Mutating a minibinder against Treponema thiamine diphosphokinase

An exposed strand edge poses a double chemical problem: its backbone needs hydrogen-bond partners in the right register, while the side chains around it need a surface that complements them. That was the problem at this site on Treponema thiamine diphosphokinase, where a strand lay between helices bearing both nonpolar and polar residues.

Target sequence: MKRALIITGGEYAPYEFVQYYLPAYDLLIAADSGLDTALQFGLVPDFVIGDMDSVKDNLFIQACDKTRTHLFPRDKDFTDTELAVTLAHQLGSDDLSIVGGGGGRADHFLYFMRLFAAPLSPRLWLYRHGLGYCFGEGCVTQQLCIGGVDNTSFSFFPVGDATDYSLSSEGLHWPLDGVPWHTHVSMSNRSSAPVVRVEAHRGRFLLFLSPLGRYTIDHHERGIACTHRT

Starting minibinder: MRRDLDLDGNVLIPMRRNKNGNIIIEVARLFREDGDWGLDPEDITTEAPKDATREELKEAMREALEEYLERREEERRRR

Structure prediction before any mutation:
Amino acid sequence: MKRALIITGGEYAPYEFVQYYLPAYDLLIAADSGLDTALQFGLVPDFVIGDMDSVKDNLFIQACDKTRTHLFPRDKDFTDTELAVTLAHQLGSDDLSIVGGGGGRADHFLYFMRLFAAPLSPRLWLYRHGLGYCFGEGCVTQQLCIGGVDNTSFSFFPVGDATDYSLSSEGLHWPLDGVPWHTHVSMSNRSSAPVVRVEAHRGRFLLFLSPLGRYTIDHHERGIACTHRT
Amino acid sequence: MRRDLDLDGNVLIPMRRNKNGNIIIEVARLFREDGDWGLDPEDITTEAPKDATREELKEAMREALEEYLERREEERRRR
């Protein structure tokens, strides 16, 4: 079992984008209010996980009202997302994607980002307003080629606890070569070419693309170079 | 090797299909063991039709959860 999809509470990407980025997976886990989202997508989870009060509330409140009530993440949802990531690893998954987790309080978002600092980080995060992609040390991919980016905001964050961070780029308005990531992030960067290339030489990075869209994301597995596409 | 470390109030609901395609719903507790997570199944199952609606699935899950809660209450009454 290799790929896990985790659906959690909060603002989530429409199902058409989930299908576009994740046409296949082996394991589906719903964390708390993510249950309603999964069922609304027409998916039956392999597991539902959460604390007793959250699961009880989700099961005893009408789906329509519950969907509207639980669009934003809660403290419980973030904790249960961590449990879902843990469960996926225990069940042998090593390629994790998350749907949901958007909106709500800033401190919930910061807590959610801790998932990407873990040794076995999720690779893809789909939420209502964009997507996150994790690459670099300990990830499946070290290099990304991203197309369809005419009106796209690129934001890059170092994640984890590496001793050094190094990232190079082509096709971005603000080049990433030589950025001192200990004191810097790259926010609201944009493309200067039809395809943006990035490569993590040291450390791990989380890339956010906004708005949510149908990007072409070609990733470089070890020993396979990115192809140049328009 | 099952231990209750720090999971009071957490529940897991496994779902699987039987040979007829019906959805079998279970309840389990999570526990932590030597830095890893394990499952401690409760002997509680309910069933939903293979083509269950959202509401039929939620009803089956509700039934399993209610039985789990009754067992927890009964365990608390024992000394």

All structures and effects on binding described here came from computer prediction, so they are plausible estimates and not measurements.

At the start, the binder's first strand paired with the target's backbone from Asp46 to Met52. The binder's helix lay against target Leu35, Asp36, Leu39 and Leu59, while its fourth strand reached the target helix carrying Leu83, Thr86 and Gln90. Each candidate carried one mutation and was compared with the parent, the best design up to that point.

1. Changing leucine 12 to valine, in the binder's first strand, was predicted to be helpful. Valine kept leucine's contacts with target Phe47, Ile49 and Leu87. The binder resettled, bringing its Met61 against target Val48 but losing backbone hydrogen bonds to target Met52 and Leu59. Valine's preference for strands may have contributed. This candidate became the parent.

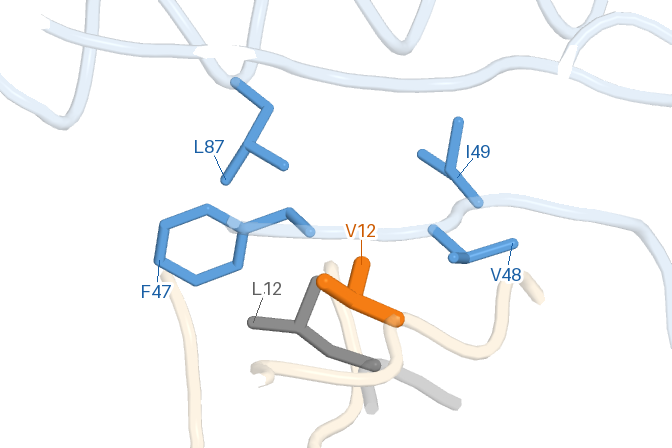
Leucine 12 to valine beside target Phe47, Val48, Ile49 and Leu87, with the old side chain gray, the new one orange and target residues blue. Throughout, dashed lines are the polar contacts of just the one model drawn; some don't hold up in repeat predictions, and the text doesn't count them.

2. With valine 11 to isoleucine, on the same strand, predicted affinity was far lower. Valine had made a backbone hydrogen bond with target Gly50 and touched target Met52. Isoleucine lost both as the binder moved, only grazing target Val48, Ile49 and Gly50. There was probably no room for the extra carbon while the strands stayed paired.

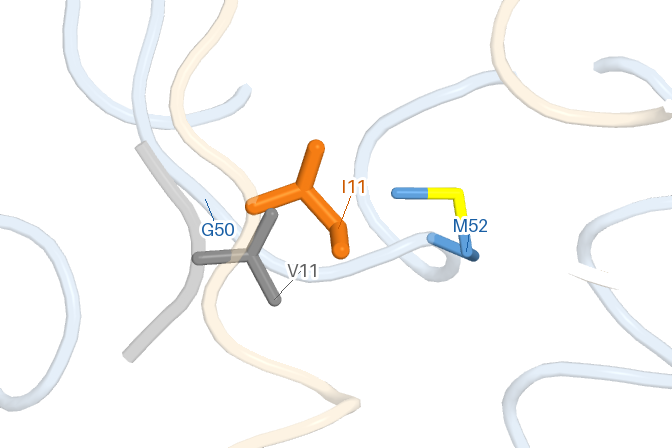
Valine 11 to isoleucine, with target Gly50 and Met52.

3. The mutation of methionine 15 to glutamine, farther along that strand, was computed to be highly unfavorable. Methionine had rested against target Pro45 and Val48, its backbone bonded to target Asp46. The candidate could not be placed reliably, so its contacts were unknown. A polar amide plausibly suited this nonpolar patch poorly.

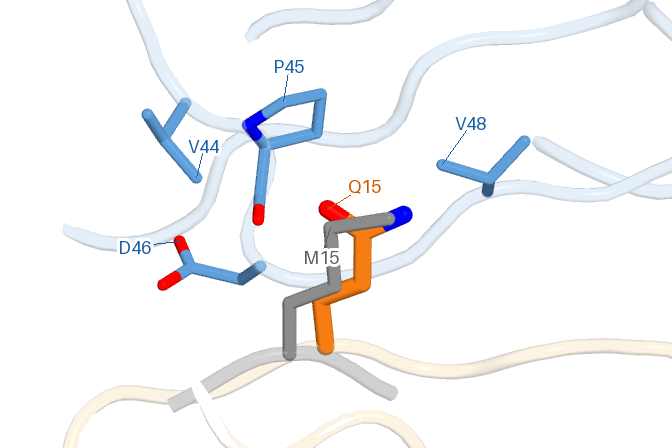
Methionine 15 to glutamine, overlaid in the parent's position, with target Val44, Pro45, Asp46 and Val48.

4. Mutating arginine 54 to serine, at the start of the binder's helix, was predicted to be harmless but no help. Arginine had leaned on target Leu39, which serine hardly reached, and the binder shifted. Neither the long side chain nor its charge appeared necessary, and the parent stayed.

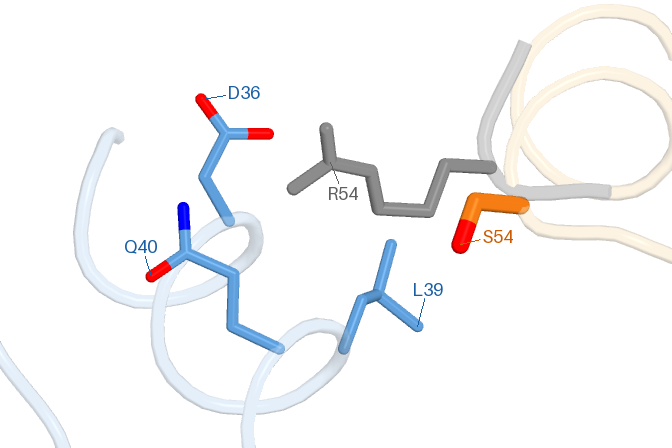
Arginine 54 to serine, near target Asp36, Leu39 and Gln40.

5. With arginine 54 to proline, the modelled interaction got stronger. Proline kept the contact with target Leu39, although the binder moved and lost others, including that of its Met15 with target Pro45. Proline fits well in a helix's first turn, and it may have steadied the helix while offering a nonpolar ring to the leucine. The mutation was carried forward.

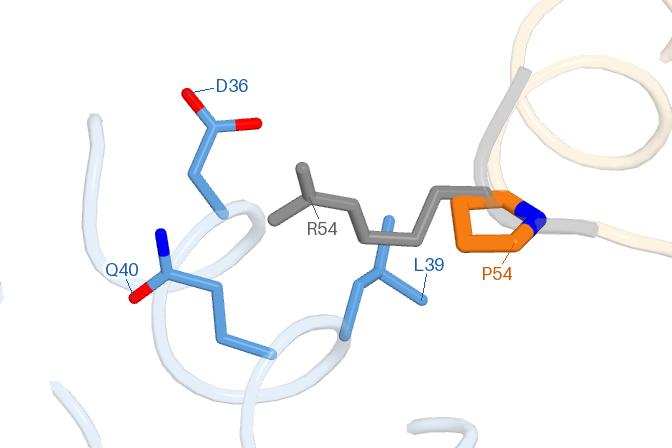
Arginine 54 to proline, near target Asp36, Leu39 and Gln40.

6. The predicted effect of lysine 58 to alanine, a turn along the helix, was strongly negative. Lysine had formed a salt bridge with target Asp36 and touched target Leu59, whereas alanine held no consistent contact. The binder shifted, and a new hydrogen bond from its Asn10 to target Asp80 did not compensate. The charge probably mattered, though the aliphatic stem was removed with it.

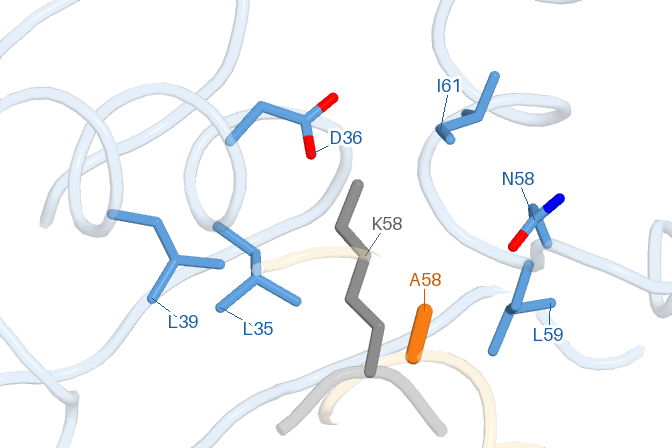
Lysine 58 to alanine, with target residues including Asp36, Leu39 and Leu59.

7. Changing leucine 39 to glutamine, in the binder's fourth strand, was predicted to be harmful. The binder's leucine had sat against target Leu87, but glutamine only brushed that residue and target Phe47. Despite small gains elsewhere, the candidate was set aside. An amide was likely a poor substitute for hydrocarbon beside these greasy side chains.

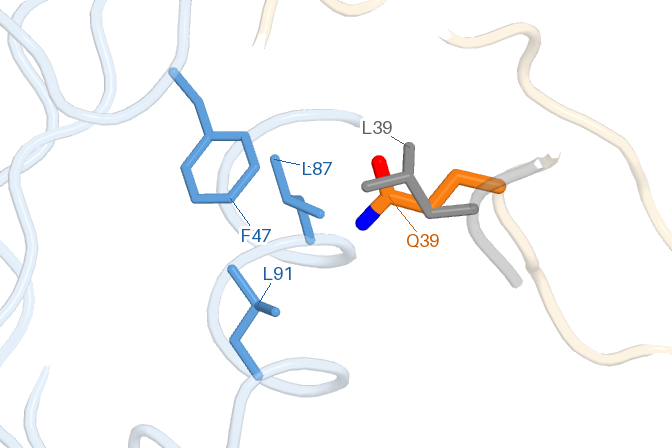
Binder leucine 39 to glutamine, with target Phe47, Leu87 and Leu91.

8. For leucine 39 to asparagine, at the same binder position, predicted affinity was much lower. Asparagine lost target Leu87 and found no lasting replacement. The binder moved, and its Trp37 came away from target Thr86. Both amides had now fared poorly, the shorter one more so, suggesting that this position needed nonpolar character and reach.

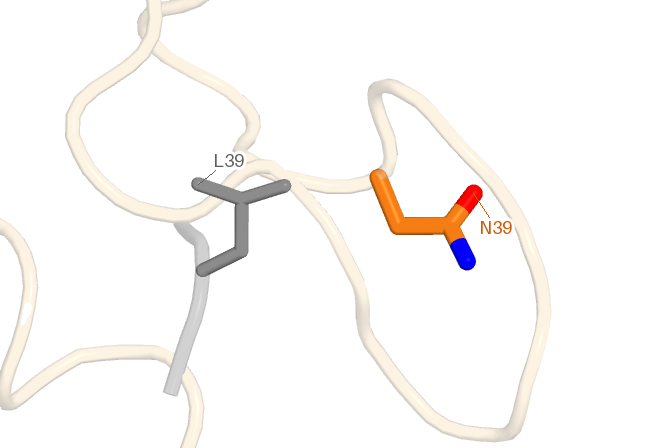
Binder leucine 39 to asparagine, with the parent overlaid in the candidate's position and no target residue close enough to draw.

9. When the helix was mutated from arginine 62 to tyrosine, the modelled interaction got weaker. Arginine had touched target Leu59 and Phe60 and hydrogen-bonded to the Leu59 backbone. Tyrosine lay against target Asn58, Leu59 and Gln62 without that bond. The binder shifted, separating its Met61 from target Val48 and its Leu65 from target Met52. Accommodating the large ring may have pulled the helix out of place.

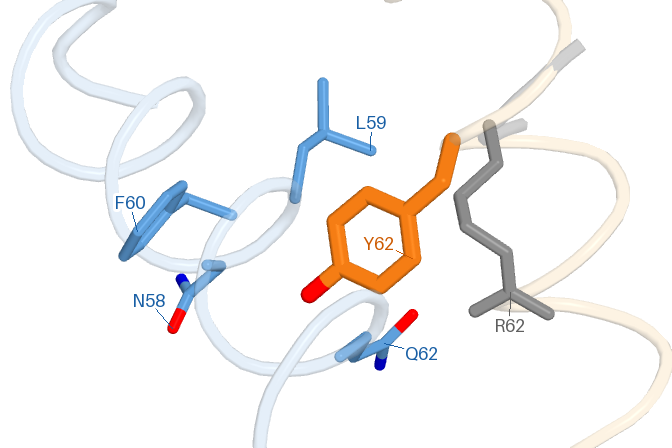
Arginine 62 to tyrosine, with target Asn58, Leu59, Phe60 and Gln62.

10. The mutation of tryptophan 37 to leucine, in the fourth strand, was computed to be favorable. Tryptophan had spread across target Phe78, Thr86 and Gln90, while leucine nestled against target Leu83, Thr86 and Leu87. Binder Asn10 also gained a hydrogen bond to target Asp80, and binder Ile13 met target Val48. The smaller aliphatic group seemed to fit this helix face better. This candidate became the parent.

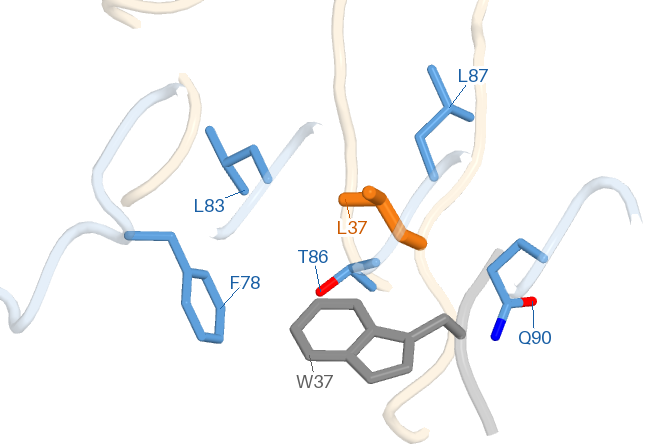
Tryptophan 37 to leucine, with target Phe78, Leu83, Thr86, Leu87 and Gln90.

11. Changing isoleucine 13 to methionine, in the middle of the paired strand, left predicted affinity about the same. Methionine kept the backbone hydrogen bond with target Val48 but gave up isoleucine's side-chain contact there, while binder Asn10 picked up target Asp51. The backbone bond seemed the more important interaction. The parent was retained.

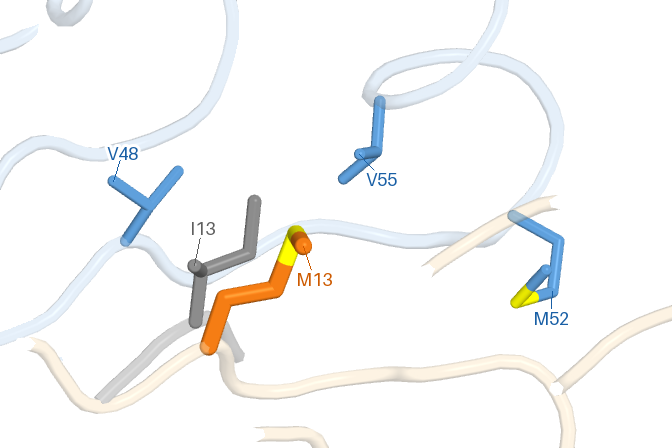
Isoleucine 13 to methionine, with target Val48, Met52 and Val55.

12. The predicted effect of isoleucine 13 to valine was neutral. Again the backbone bond to target Val48 survived and the side-chain contact did not, and binder Leu7 gained a contact with target Leu83. The position apparently accepted nonpolar side chains of different shapes, though neither substitute displaced the parent.

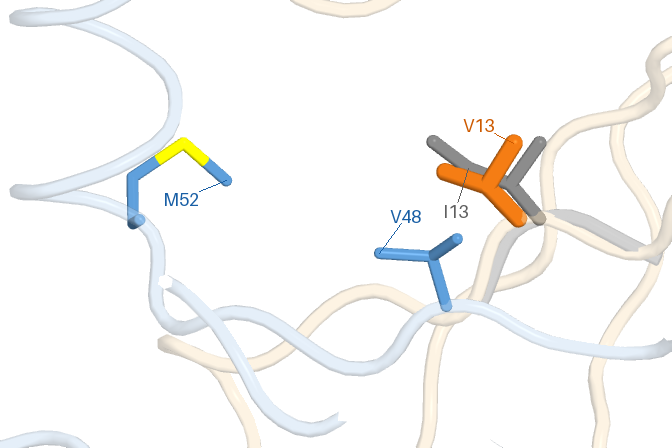
Isoleucine 13 to valine, with target Val48 and Met52.

13. Mutating arginine 62 to histidine, in the helix, made little difference to the modelled interaction, and the parent stayed. In this parent, arginine simply rested on target Leu59, and histidine only skimmed it. Arginine was evidently replaceable, which suggested that tyrosine's penalty owed more to its bulk and the accompanying shift than to the lost arginine.

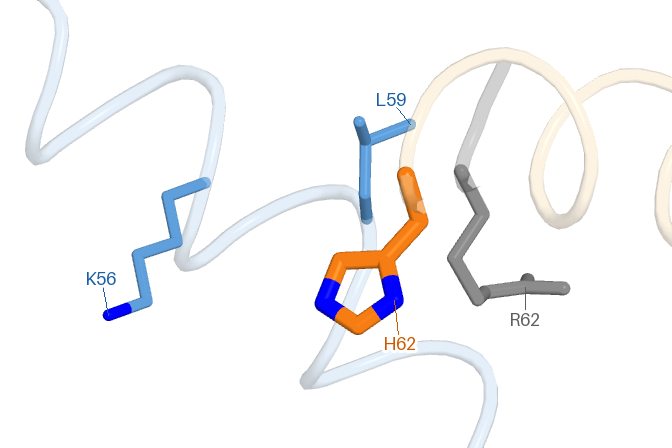
Arginine 62 to histidine, with target Lys56 and Leu59.

14. The first-strand mutation of methionine 15 to tryptophan was computed to be unfavorable. Tryptophan preserved the backbone bond to target Asp46 and the contact with Pro45, and added target Leu35, Leu39, Val44 and Val48. The contacts did not explain the decline, although so large a ring might have crowded the site. Touching more of the target was no guarantee of improvement.

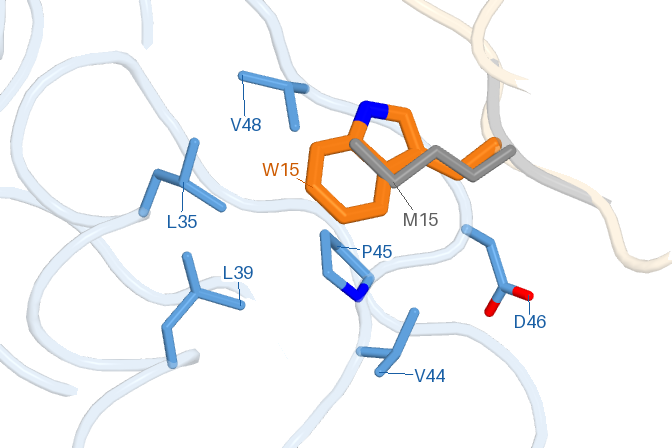
Methionine 15 to tryptophan, with target Leu35, Leu39, Val44, Pro45, Asp46 and Val48.

15. With leucine 37 to glutamine, in the fourth strand, predicted affinity was lower. Glutamine hydrogen-bonded to target Gln90 but abandoned target Leu83, Thr86 and Leu87. Binder Leu30 also left target Leu83, and the bond from binder Asn10 to target Asp80 disappeared. A surface hydrogen bond, competing with water, probably could not repay the lost nonpolar packing.

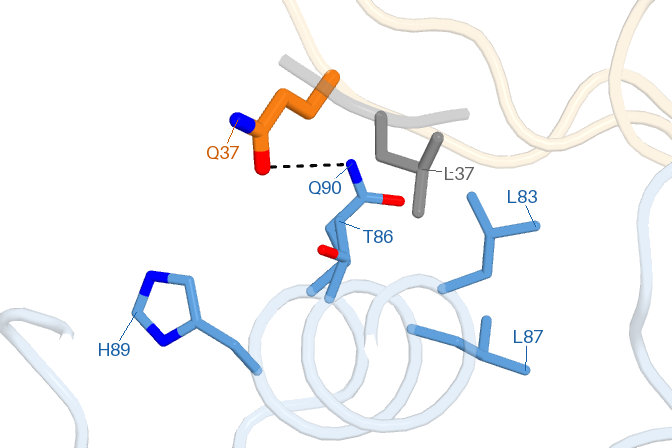
Leucine 37 to glutamine, with target Leu83, Thr86, Leu87, His89 and Gln90.

16. Changing aspartate 8 to serine, in the loop before the first strand, was computed to be neutral. Neither residue engaged the target consistently, so removing the charge presumably altered little at the interface. The mutation was not kept.

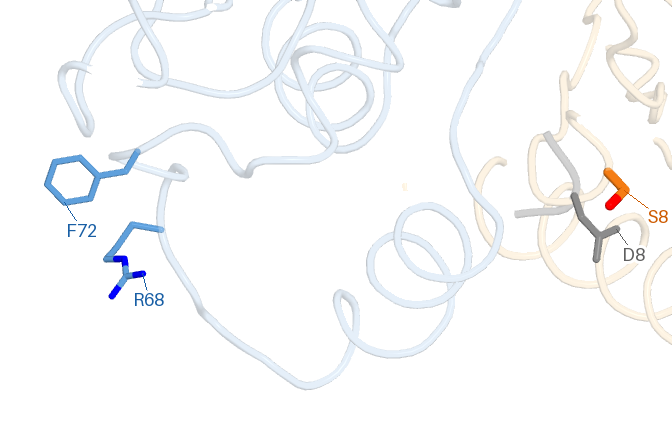
Aspartate 8 to serine, with target Arg68 and Phe72.

17. The mutation of proline 14 to phenylalanine, in the first strand, was predicted to be very harmful. Both residues touched target Phe47. Binder Ile13 and Met61 lost their side-chain contacts with target Val48, while binder Asn10 gained a hydrogen bond to the target Gly50 backbone. These changes hardly accounted for so large a drop. Proline's compact ring and restricted backbone may have shaped the strand to fit.

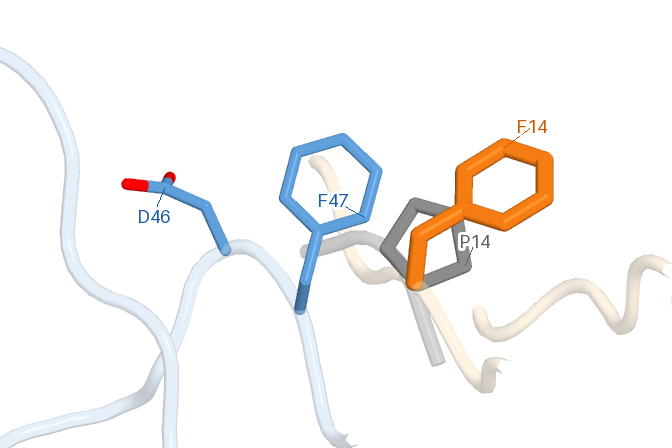
Proline 14 to phenylalanine, with target Asp46 and Phe47.

18. For methionine 15 to isoleucine, predicted affinity was essentially unchanged, and the parent was kept. Isoleucine reproduced the contact with target Pro45 and the backbone bond to target Asp46, with minor gains and losses elsewhere. Set beside glutamine and tryptophan, this suggested a position suited to medium-sized nonpolar side chains.

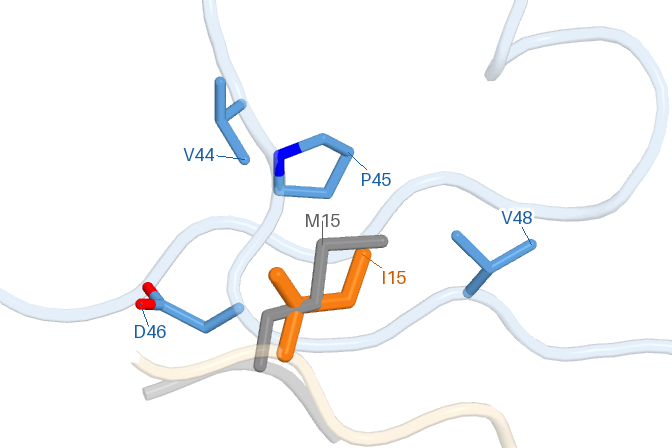
Methionine 15 to isoleucine, with target Val44, Pro45, Asp46 and Val48.

The best design overall was candidate 10, which combined leucine 12 to valine, arginine 54 to proline and tryptophan 37 to leucine. Its interface was modelled with confidence, and its predicted affinity was far higher than that of the starting minibinder.

Final minibinder: MRRDLDLDGNVVIPMRRNKNGNIIIEVARLFREDGDLGLDPEDITTEAPKDATPEELKEAMREALEEYLERREEERRRR

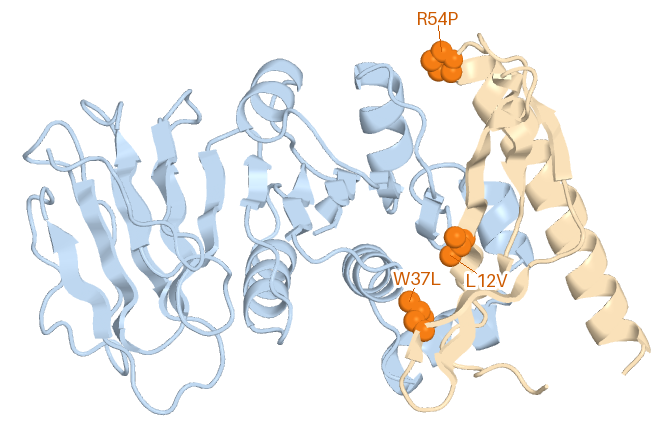
The whole final complex, with the target pale blue, the binder pale orange and side chains that differ from the start as orange spheres.

For this target, the predictions favored a binder strand whose positions 11, 13 and 15 paired with the backbone of target Gly50, Val48 and Asp46. Along it they favored valine at 11 and 12, proline at 14 against target Phe47, and medium-sized nonpolar residues at 15, with some latitude at 13. On one flank, they favored leucine at binder position 37 against target Leu83, Thr86 and Leu87, and leucine at binder position 39, although its contact was not evident in the final model. On the other, they favored proline at binder position 54 against target Leu39 and lysine at 58 to pair with target Asp36.

The predictions argued against amides at binder positions 15, 37 and 39, large aromatic rings at 14, 15, 37 and 62, even slightly more bulk at 11, and stripping back the lysine at 58. Overall, they favored compact nonpolar side chains around an undisturbed strand pairing, with the salt bridge kept.